The binder covers a largely aromatic surface, formed by helices and neighbouring loops, on a DUF4265 domain-containing protein from Alphaproteobacteria.

Target sequence: MDIENIALNPIDIVEDVIYQKKWNFSRAADHELVAELASSWCQYRLYFKWSKDISAISFTITFDLKFPQSKLNSAYELLGLINEKLWIGHFDITSKNGIPAYRYTVMSISDFDLLHKKLEDLVDIGIYECEKYYPSFHQVLFDEISVEKALKFSNFEIIGRA

Starting binder, a 90-residue minibinder: SLPALQAFLDAFVEATRQQMLATLEEFKRNPGMTKKEAIDQAGQVQHRAFQELRAKLQAETDPEMRLRIQKAQGRLLTNAADVALDIEAQ

Folding the sequences together gives this model.
């Protein structure tokens, strides 16, 4: 059995984390994994990429929202206010596509049991932050209210069954 | 039709807002209800309404009608935040 390449690939650990959560996923490449999750608000798409050069796993969650160019300044203001409050990870918006994303990068370690636990915790944190702040992005995009007012929903943590 | 959809969305959003305001009125009358419990109840009303509009959005293919549904979802969220602020101010 040729598991040496699999055992040296942290994406195998990511796959086990996602499999245990029972989410649909695919691996179009050895160093990447994409998963999908139906959330309280929308469909989330999770992306994992391993960079051997820096021994790091990047983790990205995207929303099913797209900001037009005319609203990017409001989105940037919202990002600034949200990111001040985060201990782990950050939200951004890629200027080319206007899609909000939560991002975090974790260093891979040789203790794969510890790596598995770290990845599991970080995925849970990322989903929590996305559940908390998705309403603010939706309101800025569609309700055309001030960024400060849009954050009020998220500040009360009104996320259905928490 | 678009006017019929908009009329429905306006009525649905307003009916939901009134249901959330009923939670505020119950909080004012009930000394055993905490602010968090009242905010959570209003939030559940909003969340259920959001899911009803999400189902409608998933069935709709016309871009303008989809936009109107998404805007109504935004109004649900904003109205819930306003009710939560009113509860906190009590």
């Amino acid at each position: 059995m040729d598991i040496e390449n699999i055992a040296l690939n942290p994406i195998d650990i990511v796959e086990d984390v996602i499999y245990q959560k029972k989410w649909n996923f695919s691996r179009a490449a050895d160093h990447e994994l994409v998963a999908e999750l139906a959330s309280s608000w929308c469909q989330y798409r999770l992306y994992f990429k391993w960079s051997k050069d820096i021994s790091a796993i990047s983790f990205t969650i995207t929303f099913d929202l797209k900001f037009p160019q005319s609203k990017l300044n409001s989105a940037y203001e919202l990002l600034g206010l949200i990111n001040e409050k985060l201990w782990i990870g950050h939200f951004d918006i890629t200027s080319k596509n206007g899609i909000p994303a939560y991002r975090y990068t974790v260093m891979s370690i040789s203790d794969f049991d510890l790596l598995h636990k770290k990845l599991e915790d970080l995925v849970d944190i990322g989903i929590y932050e996305c559940e908390k702040y998705y309403p603010s992005f939706h309101q800025v995009l569609f309700d055309e209210i001030s960024v400060e007012k849009a954050l009020k929903f998220s500040n009360f943590e009104i996320i259905g069954r928490a | 039709s678009l006017p019929a959809l908009q009329a429905f969305l306006d009525a649905f959003v307003e009916a939901t807002r009134q249901q959330m305001l009923a939670t505020l009125e119950e909080f004012k009358r009930n000394p055993g209800m905490t602010k968090k419990e009242a905010i959570d109840q209003a939030g559940q009303v909003q969340h259920r309404a959001f899911q009803e509009l999400r189902a409608k959005l998933q069935a709709e293919t016309d871009p303008e009608m989809r936009l109107r549904i998404q805007k109504a979802q935004g109004r649900l969220l904003t109205n819930a935040a306003d009710v939560a602020l009113d509860i906190e101010a009590q």

All structures, and all judgements of whether binding rises, falls or holds, are computed rather than measured. Each step makes substitutions in the incumbent, the best binder so far, and is compared with it. Binder positions 39 to 54 discussed here lie in helix 2, and 67 to 88 in helix 3.

The first step is p.Gln46Met + p.Gly74Ser. Gln46 rests on target Phe153, while Gly74 grazes target His138, Gln139 and Asp143. Computed binding is essentially unaltered, so neither is kept. Met46 adds target Trp41 and Ser74 hydrogen-bonds to His138, but hydrogen bonds lost by binder Arg54 and Gln70 may offset these gains.

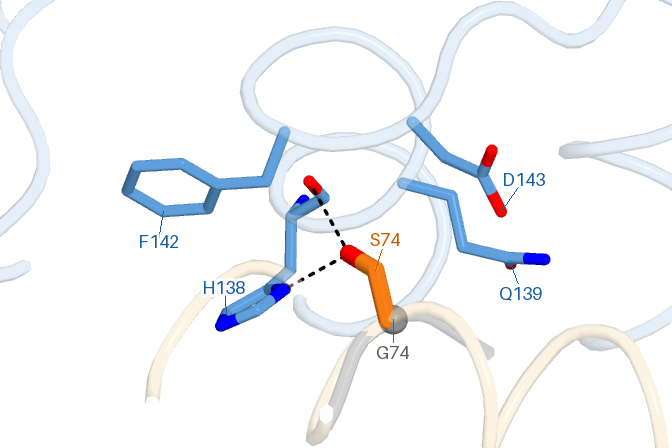
Close-up of p.Gly74Ser (old side chain gray, new orange) with target His138, Gln139, Phe142 and Asp143 (blue). In every panel, a dashed line is a polar contact in that particular model; the text goes by what most predictions agree on, which may be fewer bonds.

In p.Arg75His + p.Ala84Thr, the original arginine brushes target Asp143 and the alanine lies against target Phe156. Binding is likely to be much poorer, and the pair is discarded. His75 hydrogen-bonds to Asp143 and Thr84 retains Phe156, yet binder Gln46, Gln70 and Gln73 lose contacts. Branched threonine may suit this helical site poorly.

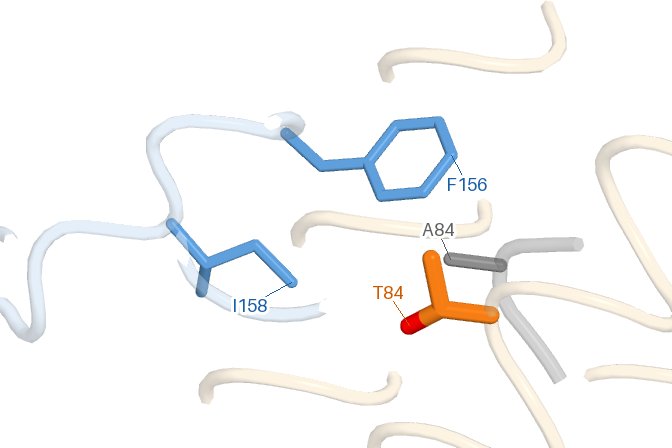
p.Ala84Thr with target Phe156 and Ile158.

Next, p.Gln44Leu + p.Gln46Arg replaces glutamines that skim target Arg161 and pack against target Phe153, respectively. The variant is predicted to bind far worse and is dropped. Leu44 finds no stable partner, and Arg46 trades Phe153 for target Trp41, possibly placing a charge in unwelcoming, nonpolar surroundings.

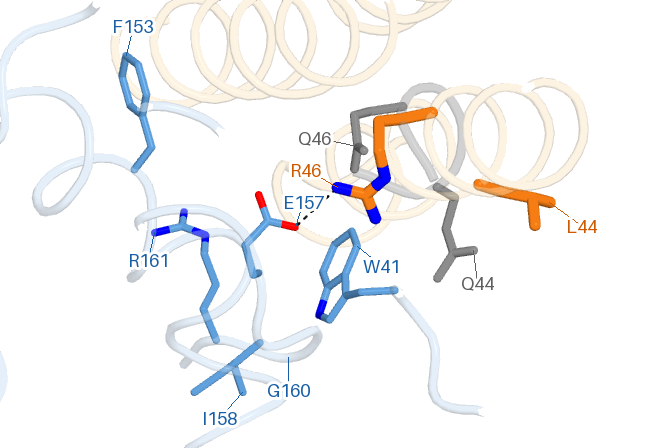
p.Gln44Leu + p.Gln46Arg with target Trp41, Phe153 and Arg161.

The step p.Gln46Met + p.Phe50Trp alters the glutamine on target Phe153 and a phenylalanine against target Trp41 and His138. Modelled binding improves, and both enter the incumbent. Met46 spans Trp41 and Phe153. Trp50 keeps the old partners, reaches target Tyr134 and hydrogen-bonds to the Trp41 backbone. Its larger ring and NH donor plausibly help, although their effect is not isolated.

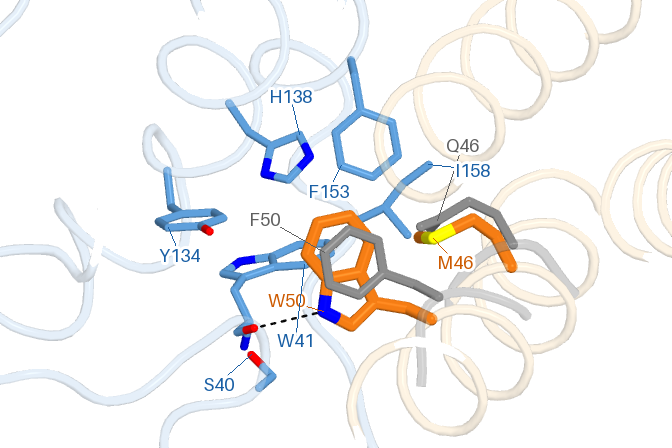
p.Gln46Met + p.Phe50Trp with target Trp41, Tyr134, His138 and Phe153.

For p.Gln70Asn + p.Leu77Gln, the starting point is Gln70 touching target His138 and Phe142, and Leu77 nestled among target Trp41, Pro135, His138, Gln139 and Phe153. The variant is rejected, with much weaker predicted binding. Asn70 keeps both partners, but Gln77 retains only Trp41 and Pro135, suggesting that a polar amide fills this pocket badly.

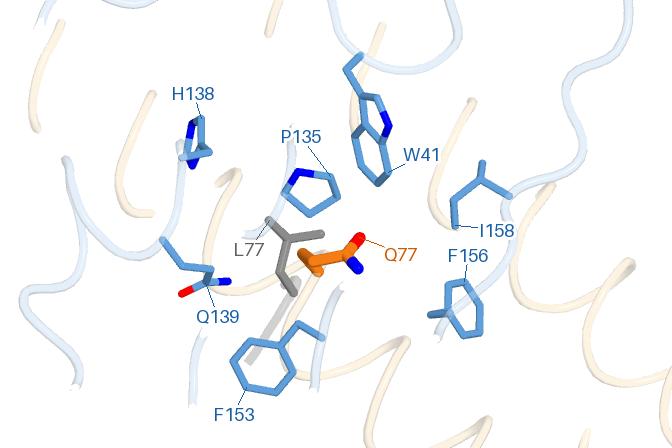
p.Leu77Gln with target Trp41, Pro135, His138, Gln139 and Phe153.

In p.Arg54Ala + p.Glu88Arg, Arg54 initially hydrogen-bonds to the backbone of target Ser39 and Cys42, and Glu88 leans on target Phe156. There is reason to expect weaker binding, so the incumbent stays. Arg88 still meets Phe156, whereas Ala54 loses hold of the loop, the likelier cost.

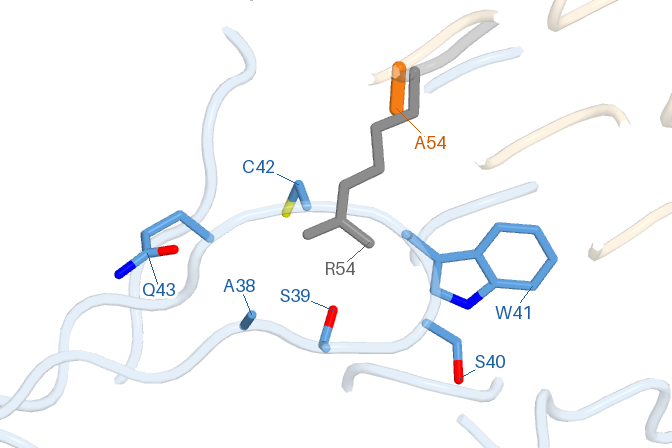
p.Arg54Ala with target Ser39, Trp41 and Cys42.

The pair p.Gln51Arg + p.Glu88Leu replaces a hydrogen bond partner of the target Ser40 backbone and the glutamate on target Phe156. Computed binding is weaker, and the pair is set aside. Neither new residue makes a lasting contact, and binder Ile39, Met46 and His47 also lose packing. Arginine apparently cannot reproduce the glutamine's bonding geometry.

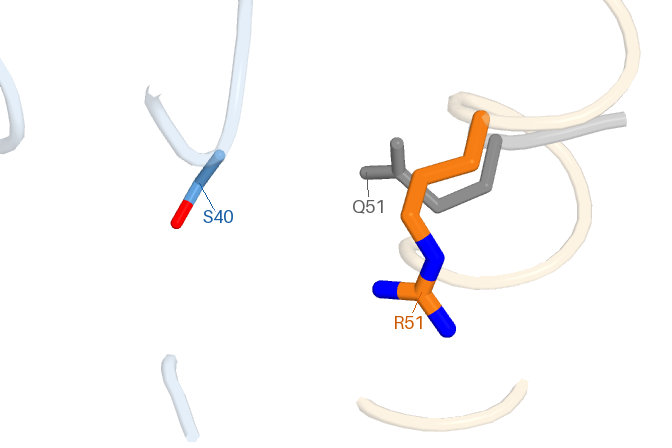
p.Gln51Arg with target Ser40.

With p.Lys71Val + p.Leu77Met, the changes fall on a lysine grazing target Phe142 and Asp143 and on the pocket leucine. Binding is likely to be far poorer, and neither is retained. Val71 remains marginal, while Met77 keeps the pocket contacts except target His138. Leucine's shape may matter, but these small differences hardly explain so large a loss.

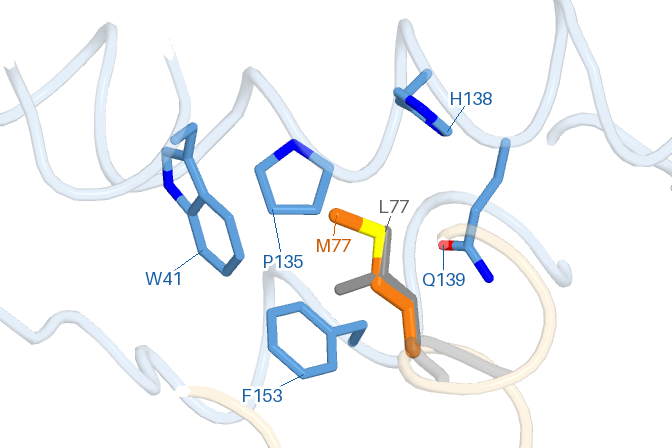
p.Leu77Met with target Trp41, Pro135, His138, Gln139 and Phe153.

Next comes p.Arg54His + p.Leu67Gln, at the arginine bonded to target Ser39 and Cys42 and a leucine covering target Phe142. The variant is predicted to bind worse and is dropped. His54 touches Cys42 without hydrogen bonding, probably for lack of reach, and Gln67 leaves Phe142.

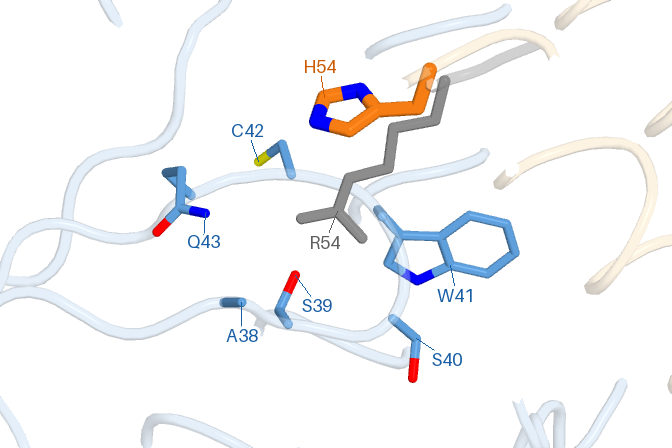
p.Arg54His with target Ser39, Trp41 and Cys42.

In p.Gly74Ser + p.Ala81Leu, the glycine lies loosely beside target His138, and the alanine against target Lys152 and Phe153. Modelled binding strengthens, and both are carried forward. Ser74 hydrogen-bonds to the His138 side chain and backbone, while Leu81 extends the packing to target Lys149 and Phe156. Binder Asp82 also forms a salt bridge with Lys149. Serine brought no net gain alongside Met46 earlier, which points to leucine filling spare room, though the substitutions may cooperate.

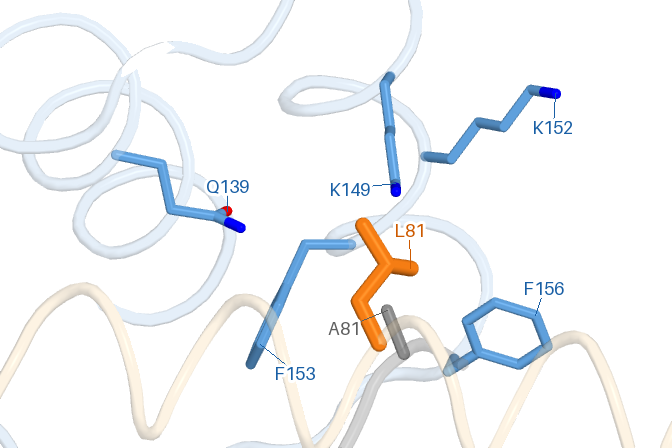
p.Ala81Leu with target Lys149, Lys152, Phe153 and Phe156.

The step p.Arg54Lys + p.Ser74Asn exchanges the residues bonded to the target Ser39 and Cys42 backbone and to target His138. It is rejected, as predicted binding falls. Lys54 keeps the Ser39 bond but loses Cys42; Asn74 bonds to His138 and target Asp143 but misses the His138 backbone. Either lost backbone bond could be responsible.

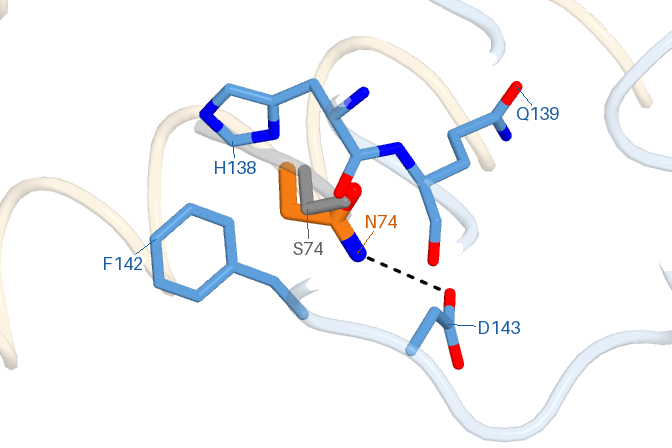
p.Ser74Asn with target His138, Gln139, Phe142 and Asp143.

Then p.Arg54Tyr + p.Gln70His changes the same arginine and a glutamine resting on target Phe142. Weaker binding is expected, and the incumbent stands. Tyr54 bonds to the backbone of target Gln43 instead of Ser39 and Cys42. His70 bonds to target His138, while binder Ser74 lets go of it. The new bonds seem not to repay those lost.

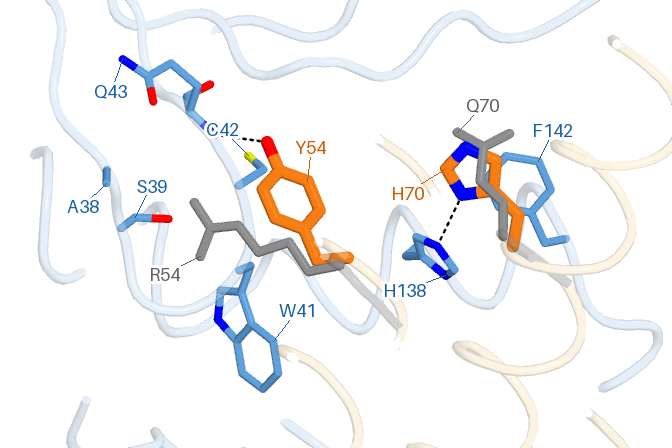
p.Arg54Tyr + p.Gln70His with target Ser39, Cys42, Gln43, His138 and Phe142.

In p.Lys71Gln + p.Asp82Asn, the lysine packs against target Phe142 and the aspartate pairs with target Lys149. Computed binding is about the same, and neither is adopted. Gln71 preserves the packing and Asn82 hydrogen-bonds to Lys149, suggesting that the salt bridge is dispensable.

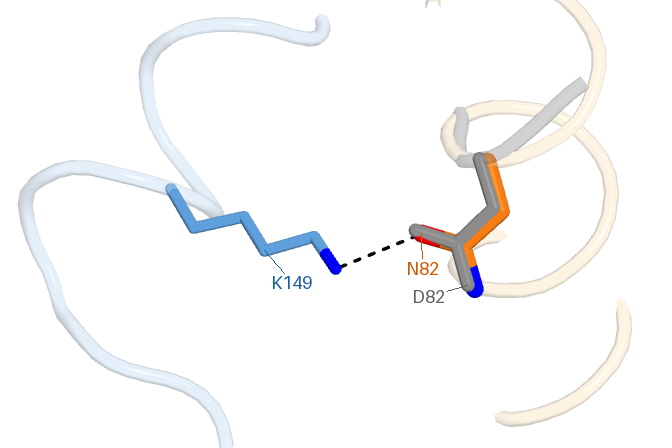
p.Asp82Asn with target Lys149.

The pair p.Ser74Phe + p.Leu77Val replaces the serine bonded to target His138 and the pocket leucine. Binding is likely to be much poorer, so it is discarded. Phe74 reaches target Ile145 but gives up His138, and Val77 touches only target Gln139 and Phe153. A bulky ring beside an underfilled pocket may disturb the fit.

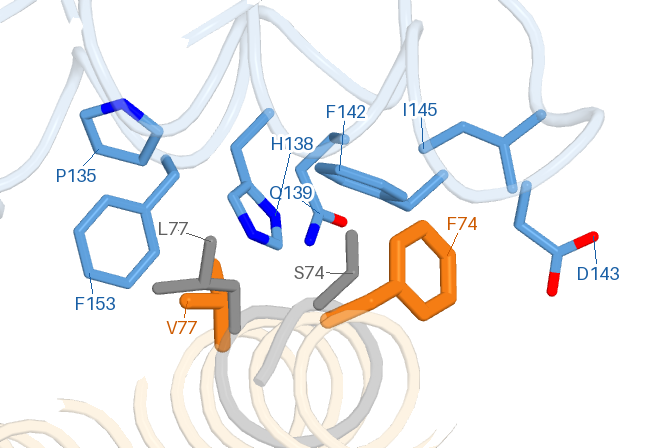
p.Ser74Phe + p.Leu77Val with target His138, Gln139, Phe142, Ile145 and Phe153.

In p.Arg48Asp + p.Ser74Gln, the arginine has no persistent target partner, while the serine holds target His138. The variant is predicted to bind worse and is dropped. Asp48 likewise makes no contact, and Gln74 bonds to target Asp143 instead, perhaps being too long for the serine's site. The charge reversal could also contribute.

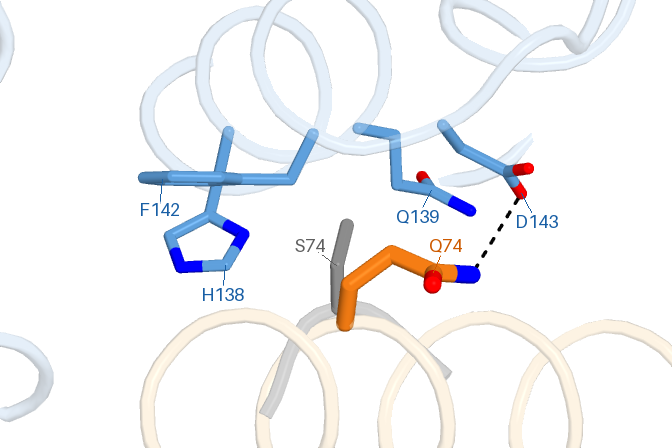
p.Ser74Gln with target His138, Phe142 and Asp143.

For p.His47Met + p.Gln70His, His47 begins bonded to the target Ser40 backbone and against target Trp41 and Gly160, with Gln70 on target Phe142. Modelled binding holds steady, leaving the incumbent in place. Met47 loses Ser40 but keeps the other packing, and His70 adds a possibly compensating bond to target His138. This tolerance casts suspicion on Tyr54 in the earlier pairing with His70.

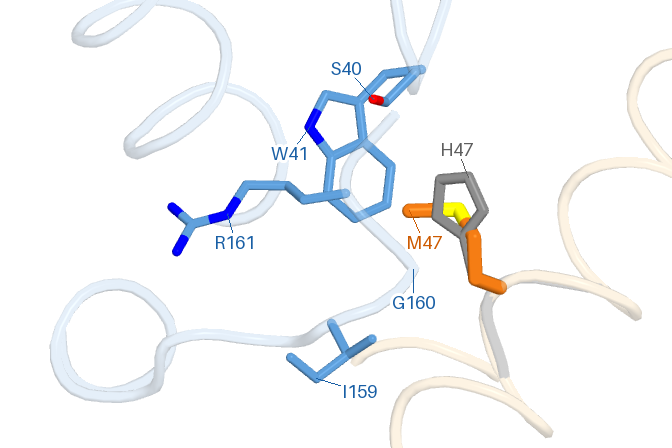
p.His47Met with target Ser40, Trp41 and Gly160.

The best design carries p.Gln46Met + p.Phe50Trp + p.Gly74Ser + p.Ala81Leu. It has a confidently modelled interface and is predicted to bind far better than the start.

Final binder: SLPALQAFLDAFVEATRQQMLATLEEFKRNPGMTKKEAIDQAGQVMHRAWQELRAKLQAETDPEMRLRIQKAQSRLLTNALDVALDIEAQ

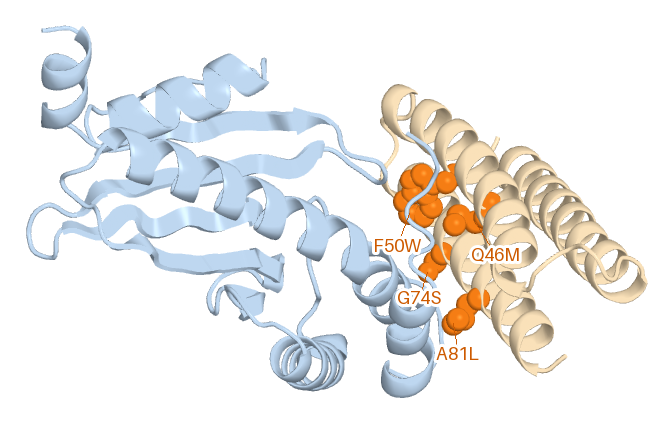
The final complex, with the target pale blue, the binder pale orange and substituted side chains as orange spheres.

The predictions favor a nonpolar centre on the binder: Met46 and Trp50 against target Trp41, Leu77 between target Trp41, His138 and Phe153, and Leu81 reaching target Phe153 and Phe156. Around it, they favor Gln51 and Arg54 bonding to the target backbone at Ser39, Ser40 and Cys42, a small serine at 74 for target His138, and Leu67 over target Phe142. Binder positions 47, 70, 71 and 82 tolerate some change. Because substitutions come in pairs, individual blame remains uncertain, but the predictions argue against replacing Arg54 or Leu77, enlarging Ser74, placing arginine at 46 or 51, or combining His75 with Thr84.